# Designing a minibinder for a Mov34/MPN/PAD-1 family protein

The target is a Mov34/MPN/PAD-1 family protein from the Pseudomonas fluorescens group, or possibly one domain of it. The binder is a helical miniprotein of 77 residues.

Target sequence: MKTKDRYFQFPDTTALLVIKSNVLEHLYKHAQMKSSDHESGGQIFSRNISDSIVVVNEITGPYSSDQRNRTYWKPNKKQLVRDRQTMFSNGLYVVGLWHTHPEAKPHPSFTDRETCESHLKLLDKAYTGFLMLTLGNGGTPLNLSVFLSKRSHNAWQQLIEKLEP

Starting binder: MDKELLEELKKILDKYPGQPEKADEIFNEFIKAFAKYGYEKEVDLQQLFLVLFIKLLKGEVTYDEIEKVAEEVEKER

The site on the target includes two helical stretches, Val81 to Ser89 and Lys121 to Ala126, along with the strand residues Tyr93 and Val94 and loop residues such as Ile49 and Gly91. It offers a mixture of hydrophobic, polar and positively charged side chains.

All structures and binding effects described here come from computation, not experiment. We begin with a design that cannot be placed reliably on the target, and each mutant is made from the best design so far.

## 1. Glutamate 60 to glycine

Binder Glu60 lies in a loop and has no contacts we can assign. The glycine form of the binder is predicted to grip the target less tightly. Its placement is also uncertain, so contacts cannot explain the loss, though glycine may loosen the loop. We keep the starting design.

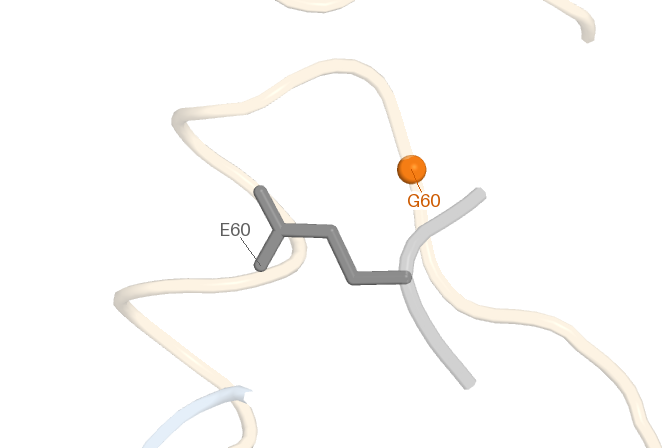
Glutamate 60 to glycine, with the old side chain gray and the new residue orange; target residues, blue in these close-ups, are too distant to appear here. Throughout, dashed lines are the polar contacts of just the one model drawn; the discussion ignores those that don't recur across predictions.

## 2. Leucine 45 to valine and lysine 55 to leucine

Both binder residues sit in helix 3, with no established partners. Scoring the pair suggests poorer binding to the target. The mutant still has no settled position. Valine is a weaker helix former than leucine, and replacing lysine removes a charge, but we cannot separate their effects.

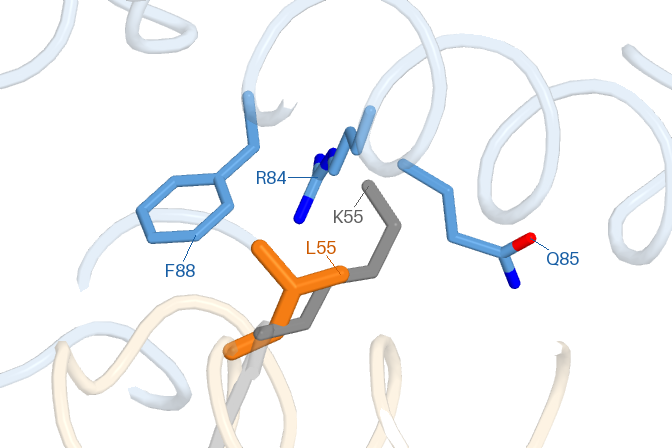
Lysine 55 to leucine, with target Arg84, Gln85 and Phe88.

## 3. Glutamate 60 to aspartate

This substitution shortens binder Glu60, still without known partners, while preserving its charge. One would expect the mutant to bind about as tightly as the starting design, which we retain. Placement remains unresolved. Taken with glycine, the result hints that charge or backbone restraint matters more here than side-chain length.

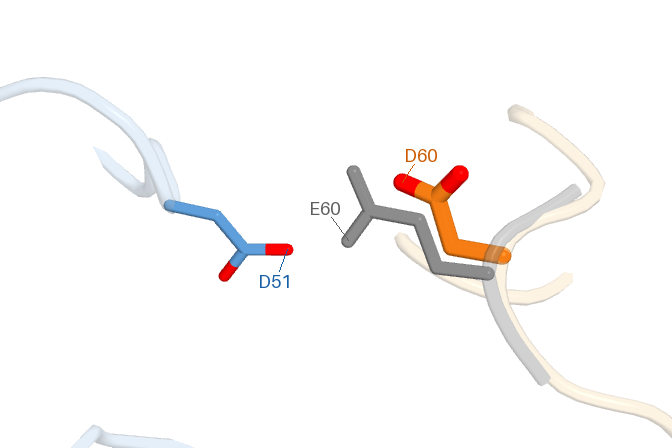
Glutamate 60 to aspartate, with target Asp51.

## 4. Leucine 45 to isoleucine

Binder Leu45, with no assignable contacts, now changes alone. The isoleucine form is predicted to hold the target less tightly, and no dependable complex emerges. Isoleucine and valine both branch next to the backbone, which may suit helix 3 poorly. Leucine stays.

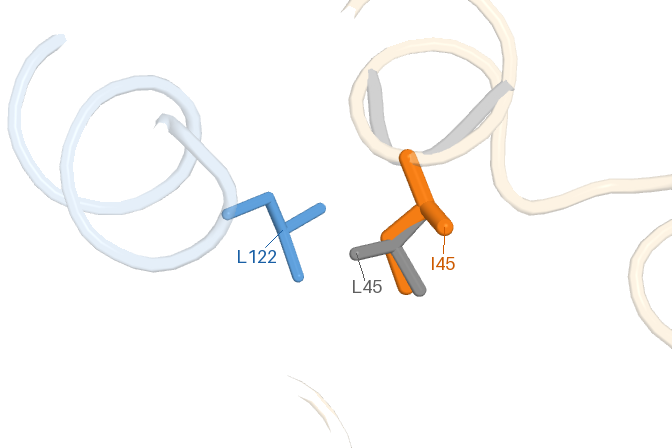
Leucine 45 to isoleucine, with target Leu122.

## 5. Valine 43 to proline

Binder Val43 sits near the start of helix 3, with no defined partner. Scoring proline here suggests much better binding, and this mutant becomes the best design so far.

The binder now takes a definite position, with Pro43 resting against target Val81, Arg84 and Gln85. Proline disrupts the middle of a helix but often fits its first turn, where the backbone nitrogen need not donate a helical hydrogen bond. Its ring probably steadies the helix start while supplying a compact packing surface.

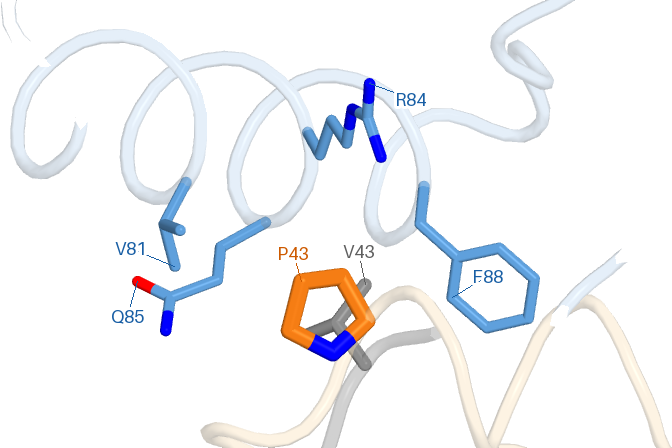
Valine 43 to proline, with target Val81, Arg84, Gln85 and Phe88.

## 6. Glutamine 47 to asparagine and leucine 52 to methionine

In binder helix 3, Gln47 lies against target Phe88, Tyr93 and Leu123 and hydrogen-bonds to the backbone of Val94. Binder Leu52 touches target Ala126. One would expect this mutant to bind far more weakly than the best design so far.

The defined binding arrangement disappears. Asparagine keeps the amide but is one carbon shorter, so it may fail to reach Val94. Methionine could also contribute.

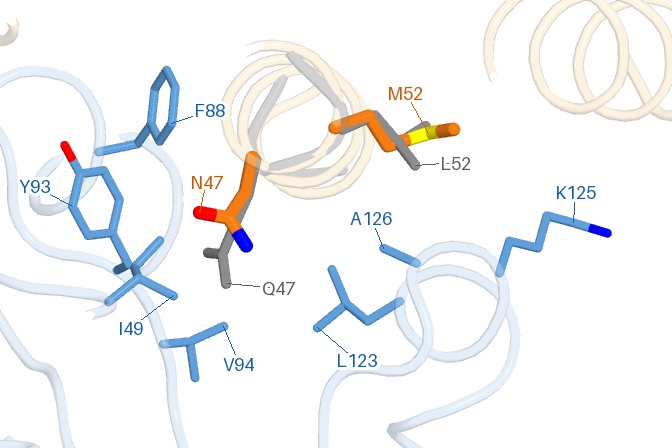
Glutamine 47 to asparagine and leucine 52 to methionine, with target Phe88, Tyr93, Val94, Leu123 and Ala126.

## 7. Lysine 58 to phenylalanine

Binder Lys58, in helix 3, forms a salt bridge with target Asp51. The phenylalanine form is computed to grip less tightly. The ring finds no lasting partner, so the substitution seems to give up a charge pair and gain no packing in return. We keep lysine.

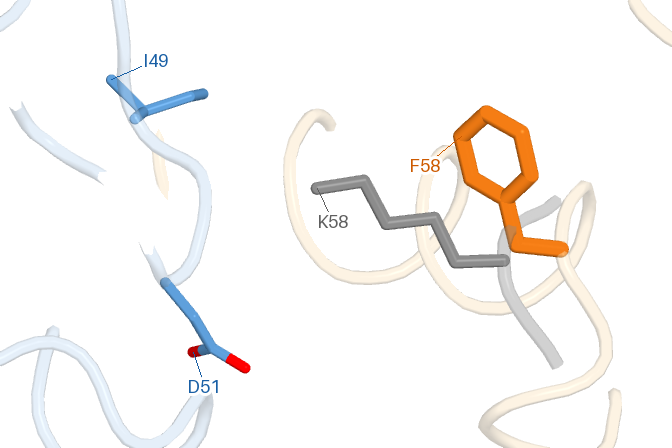
Lysine 58 to phenylalanine, with target Ile49 and Asp51.

## 8. Glutamine 47 to tyrosine

Here binder Gln47, which reaches the target's Val94 backbone among Phe88, Tyr93 and Leu123, changes alone. Scoring tyrosine suggests much poorer binding, and the binder can no longer be placed reliably. Aromatic neighbors do not guarantee room for another ring: tyrosine is probably too bulky and rigid to reproduce the amide's hydrogen bond.

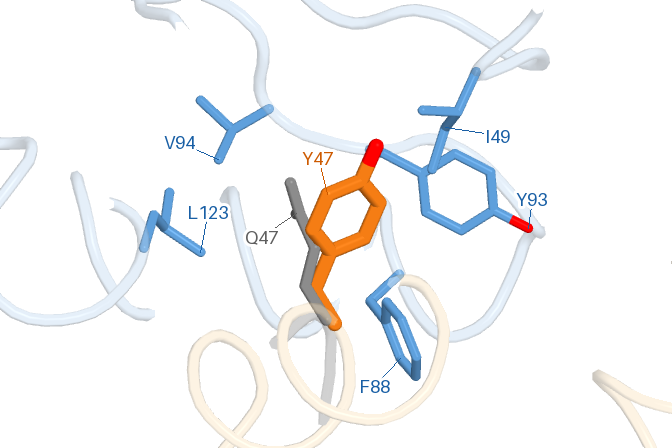
Glutamine 47 to tyrosine, with target Ile49, Phe88, Tyr93, Val94 and Leu123.

## 9. Proline 43 to asparagine and glutamine 46 to methionine

Binder Pro43 meets target Val81, Arg84 and Gln85, while Gln46, a turn along the same binder helix, leans on target Phe88. This mutant would be expected to bind far more weakly than the best design so far. Its position becomes uncertain. Losing proline's restraint is a plausible cause, although methionine's share is unknown.

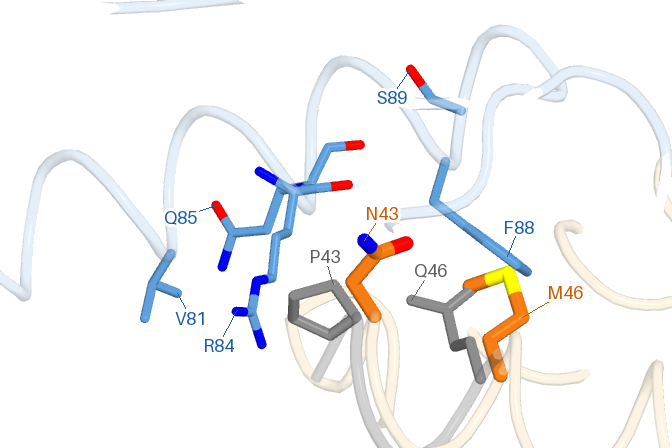
Proline 43 to asparagine and glutamine 46 to methionine, with target Val81, Arg84, Gln85 and Phe88.

## 10. Glutamine 47 to phenylalanine and leucine 52 to lysine

Binder Gln47 supplies packing and the hydrogen bond to target Val94, and binder Leu52 covers target Ala126. The doubly substituted form is predicted to grip far less tightly, with no trustworthy placement. Phenylalanine's side chain cannot make that bond, and lysine brings charge to a nonpolar contact. Either or both may be responsible.

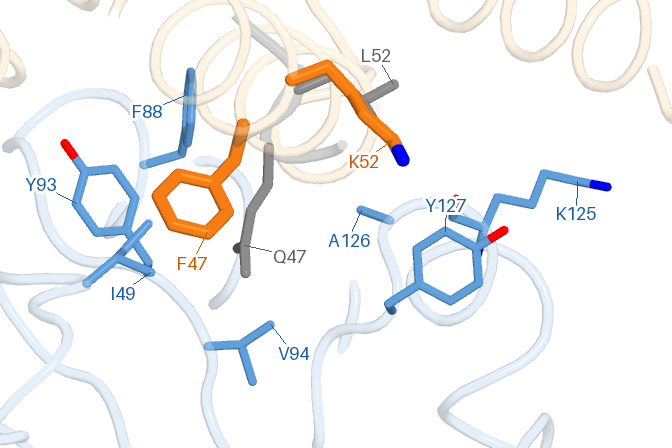
Glutamine 47 to phenylalanine and leucine 52 to lysine, with target Phe88, Tyr93, Val94, Lys125 and Ala126.

## 11. Proline 43 to serine

The binder's ring against target Val81, Arg84 and Gln85 gives way to a small polar side chain. Scoring serine suggests much poorer binding, and the complex loses definition. Replacing proline is thus enough by itself to undo the predicted gain. Since serine is also common at helix starts, proline's particular shape and rigidity probably matter.

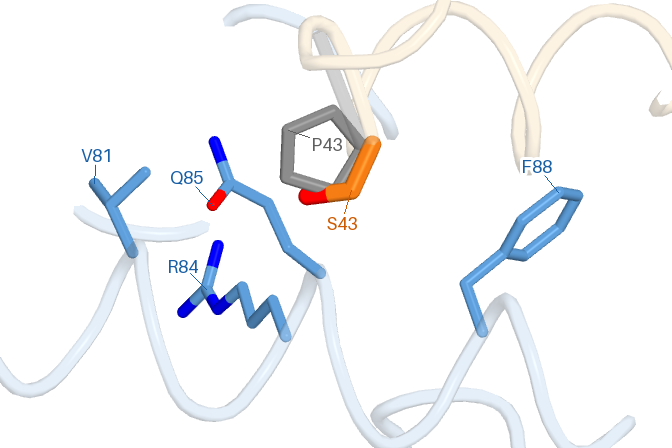
Proline 43 to serine, with target Val81, Arg84, Gln85 and Phe88.

## 12. Proline 43 to glutamate and leucine 45 to isoleucine

Binder Pro43 contacts the target helix around Arg84, and binder Leu45 touches target Leu122. One would expect far weaker binding than with the best design so far.

No clear arrangement survives. Any attraction between glutamate and Arg84 apparently fails to compensate. The result fits the other replacements of proline, though isoleucine was also unfavorable alone in the starting design.

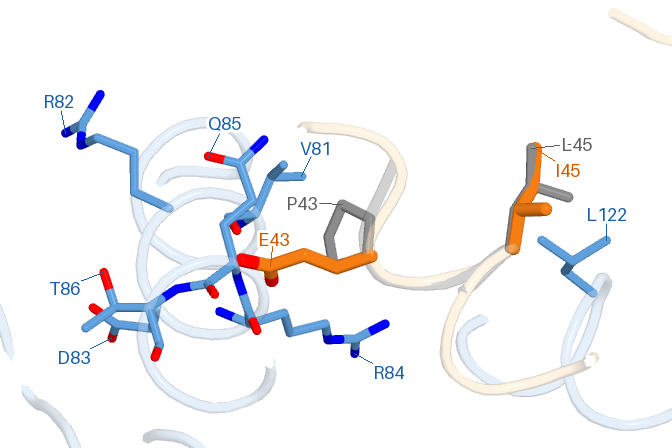
Proline 43 to glutamate and leucine 45 to isoleucine, with target Val81, Arg84, Gln85 and Leu122.

## 13. Glutamate 72 to tyrosine

Glu72, in binder helix 4, makes a salt bridge with target Lys125. The tyrosine form is modelled as gripping far less tightly, and its location on the target becomes unclear. A neutral ring cannot preserve the charge pair, which may help anchor this helix. Glutamate stays.

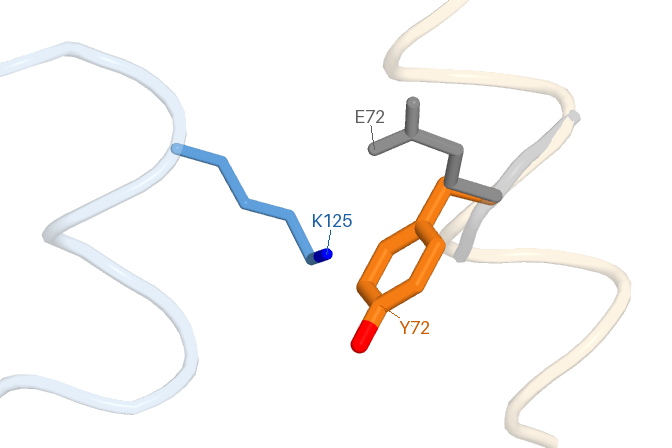
Glutamate 72 to tyrosine, with target Lys125.

## 14. Proline 17 to glutamate

Binder Pro17 lies in a loop with no persistent target contact. Scoring glutamate suggests essentially unchanged binding, and we do not carry it forward. Glu17 finds no partner either, which probably explains the tolerance. Elsewhere, binder Leu48 loses contact with target Leu122 at no evident cost.

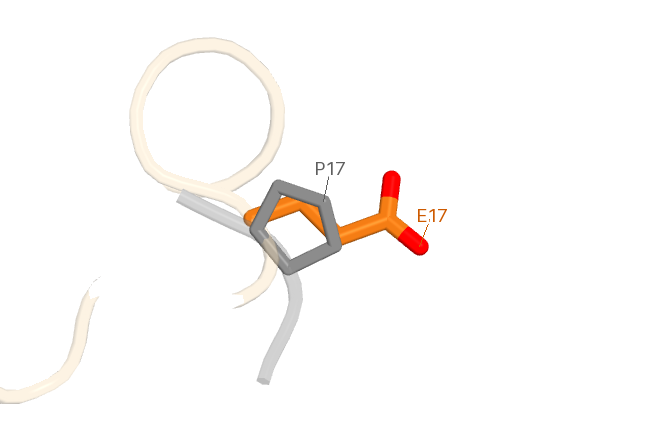
Proline 17 to glutamate, with no target residue near enough to draw.

## 15. Phenylalanine 27 to histidine

Phe27, in binder helix 2, rests against target Phe88, Gly91 and Tyr93. One would expect the histidine mutant to bind more tightly, and it becomes the best design so far.

His27 preserves those contacts and adds hydrogen bonds to Tyr93 and the backbone of Phe88. Binder Ile31 also gains contact with target Ser89. The likely advantage is that histidine remains a flat packing ring while its nitrogens engage nearby polar groups.

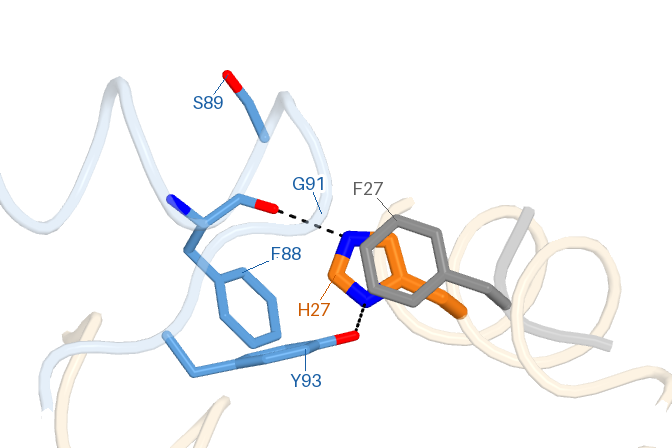
Phenylalanine 27 to histidine, with target Phe88, Ser89, Gly91 and Tyr93.

## 16. Isoleucine 31 to tyrosine and lysine 75 to glutamate

Ile31, in binder helix 2, touches target Phe88 and Ser89. Lys75, in binder helix 4, has no consistent partner. This form is predicted to grip more tightly, so both substitutions enter the best design so far.

Tyr31 meets the same target residues, Glu75 remains unengaged, and the backbone of binder Lys41 loses a hydrogen bond to target Gln85. The contacts do not explain the gain. Tyrosine may pack more broadly, or glutamate may complement the site's positive charge from a distance, but neither is tested alone.

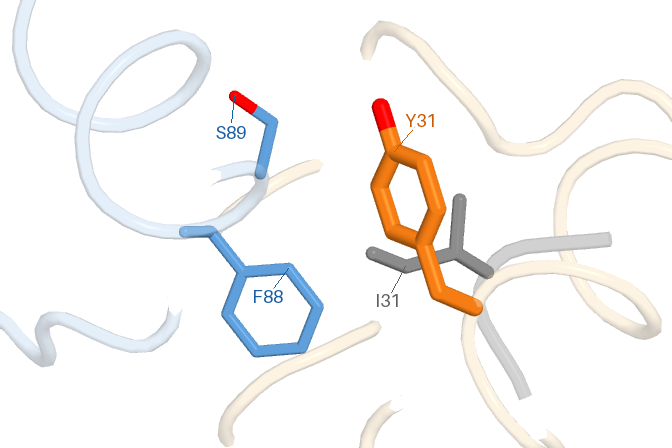
Isoleucine 31 to tyrosine, with target Phe88 and Ser89.

## 17. Glutamate 40 to methionine

Binder Glu40, in the loop before helix 3, only grazes target Gln85. Scoring methionine suggests much poorer binding, and the binder loses its reliable placement. So faint a contact hardly accounts for this. Perhaps a hydrophobic side chain disturbs the loop leading to Pro43. We keep glutamate.

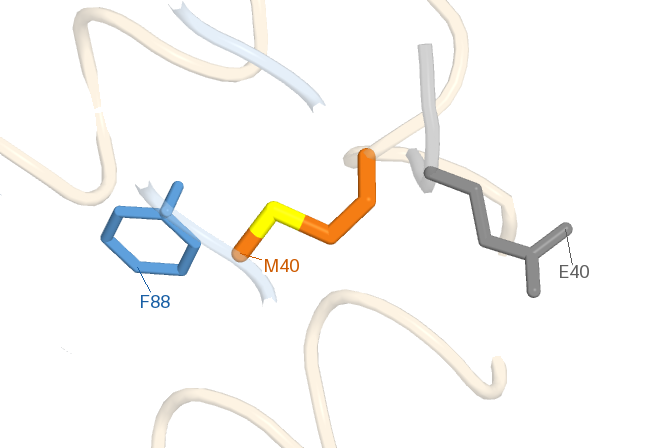
Glutamate 40 to methionine, with target Phe88.

## What this target wants from a binder

The best design overall is mutant 16, which carries valine 43 to proline, phenylalanine 27 to histidine, isoleucine 31 to tyrosine and lysine 75 to glutamate. It has a confidently modelled interface and is predicted to bind far better than the start.

Final binder: MDKELLEELKKILDKYPGQPEKADEIHNEFYKAFAKYGYEKEPDLQQLFLVLFIKLLKGEVTYDEIEKVAEEVEEER

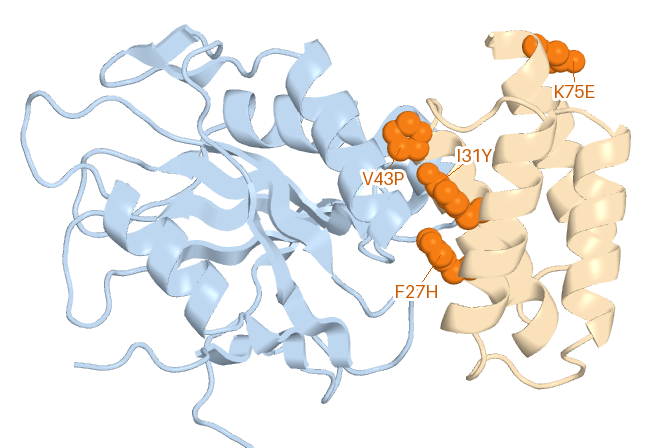
The final complex, with the target pale blue, the binder pale orange and side chains that differ from the start as orange spheres.

The predictions favor an interface built around binder helix 3, with proline at 43 against the target helix and glutamine at 47 reaching the target's Val94 backbone. Nonpolar binder residues Leu45, Leu48, Leu50, Val51 and Leu52 cover a surface that includes target Ile49, Phe88, Tyr93, Leu122 and Ala126, although positions 48, 50 and 51 are never varied.

On binder helix 2, they favor a ring that can hydrogen-bond at 27 and accommodate tyrosine at 31. They also favor complementary charges: binder Glu72 opposite target Lys125, and binder Lys58, which pairs with target Asp51 in an earlier complex. The final model has further, untested salt bridges from binder Asp44 and Glu76 to target Arg84 and Lys125, respectively.

The predictions argue against replacing binder Pro43, putting an aromatic ring at 47 or, less certainly, shortening that side chain. They also disfavor trading salt bridges for rings, and placing methionine at 40 or glycine at 60 in the binder's loops.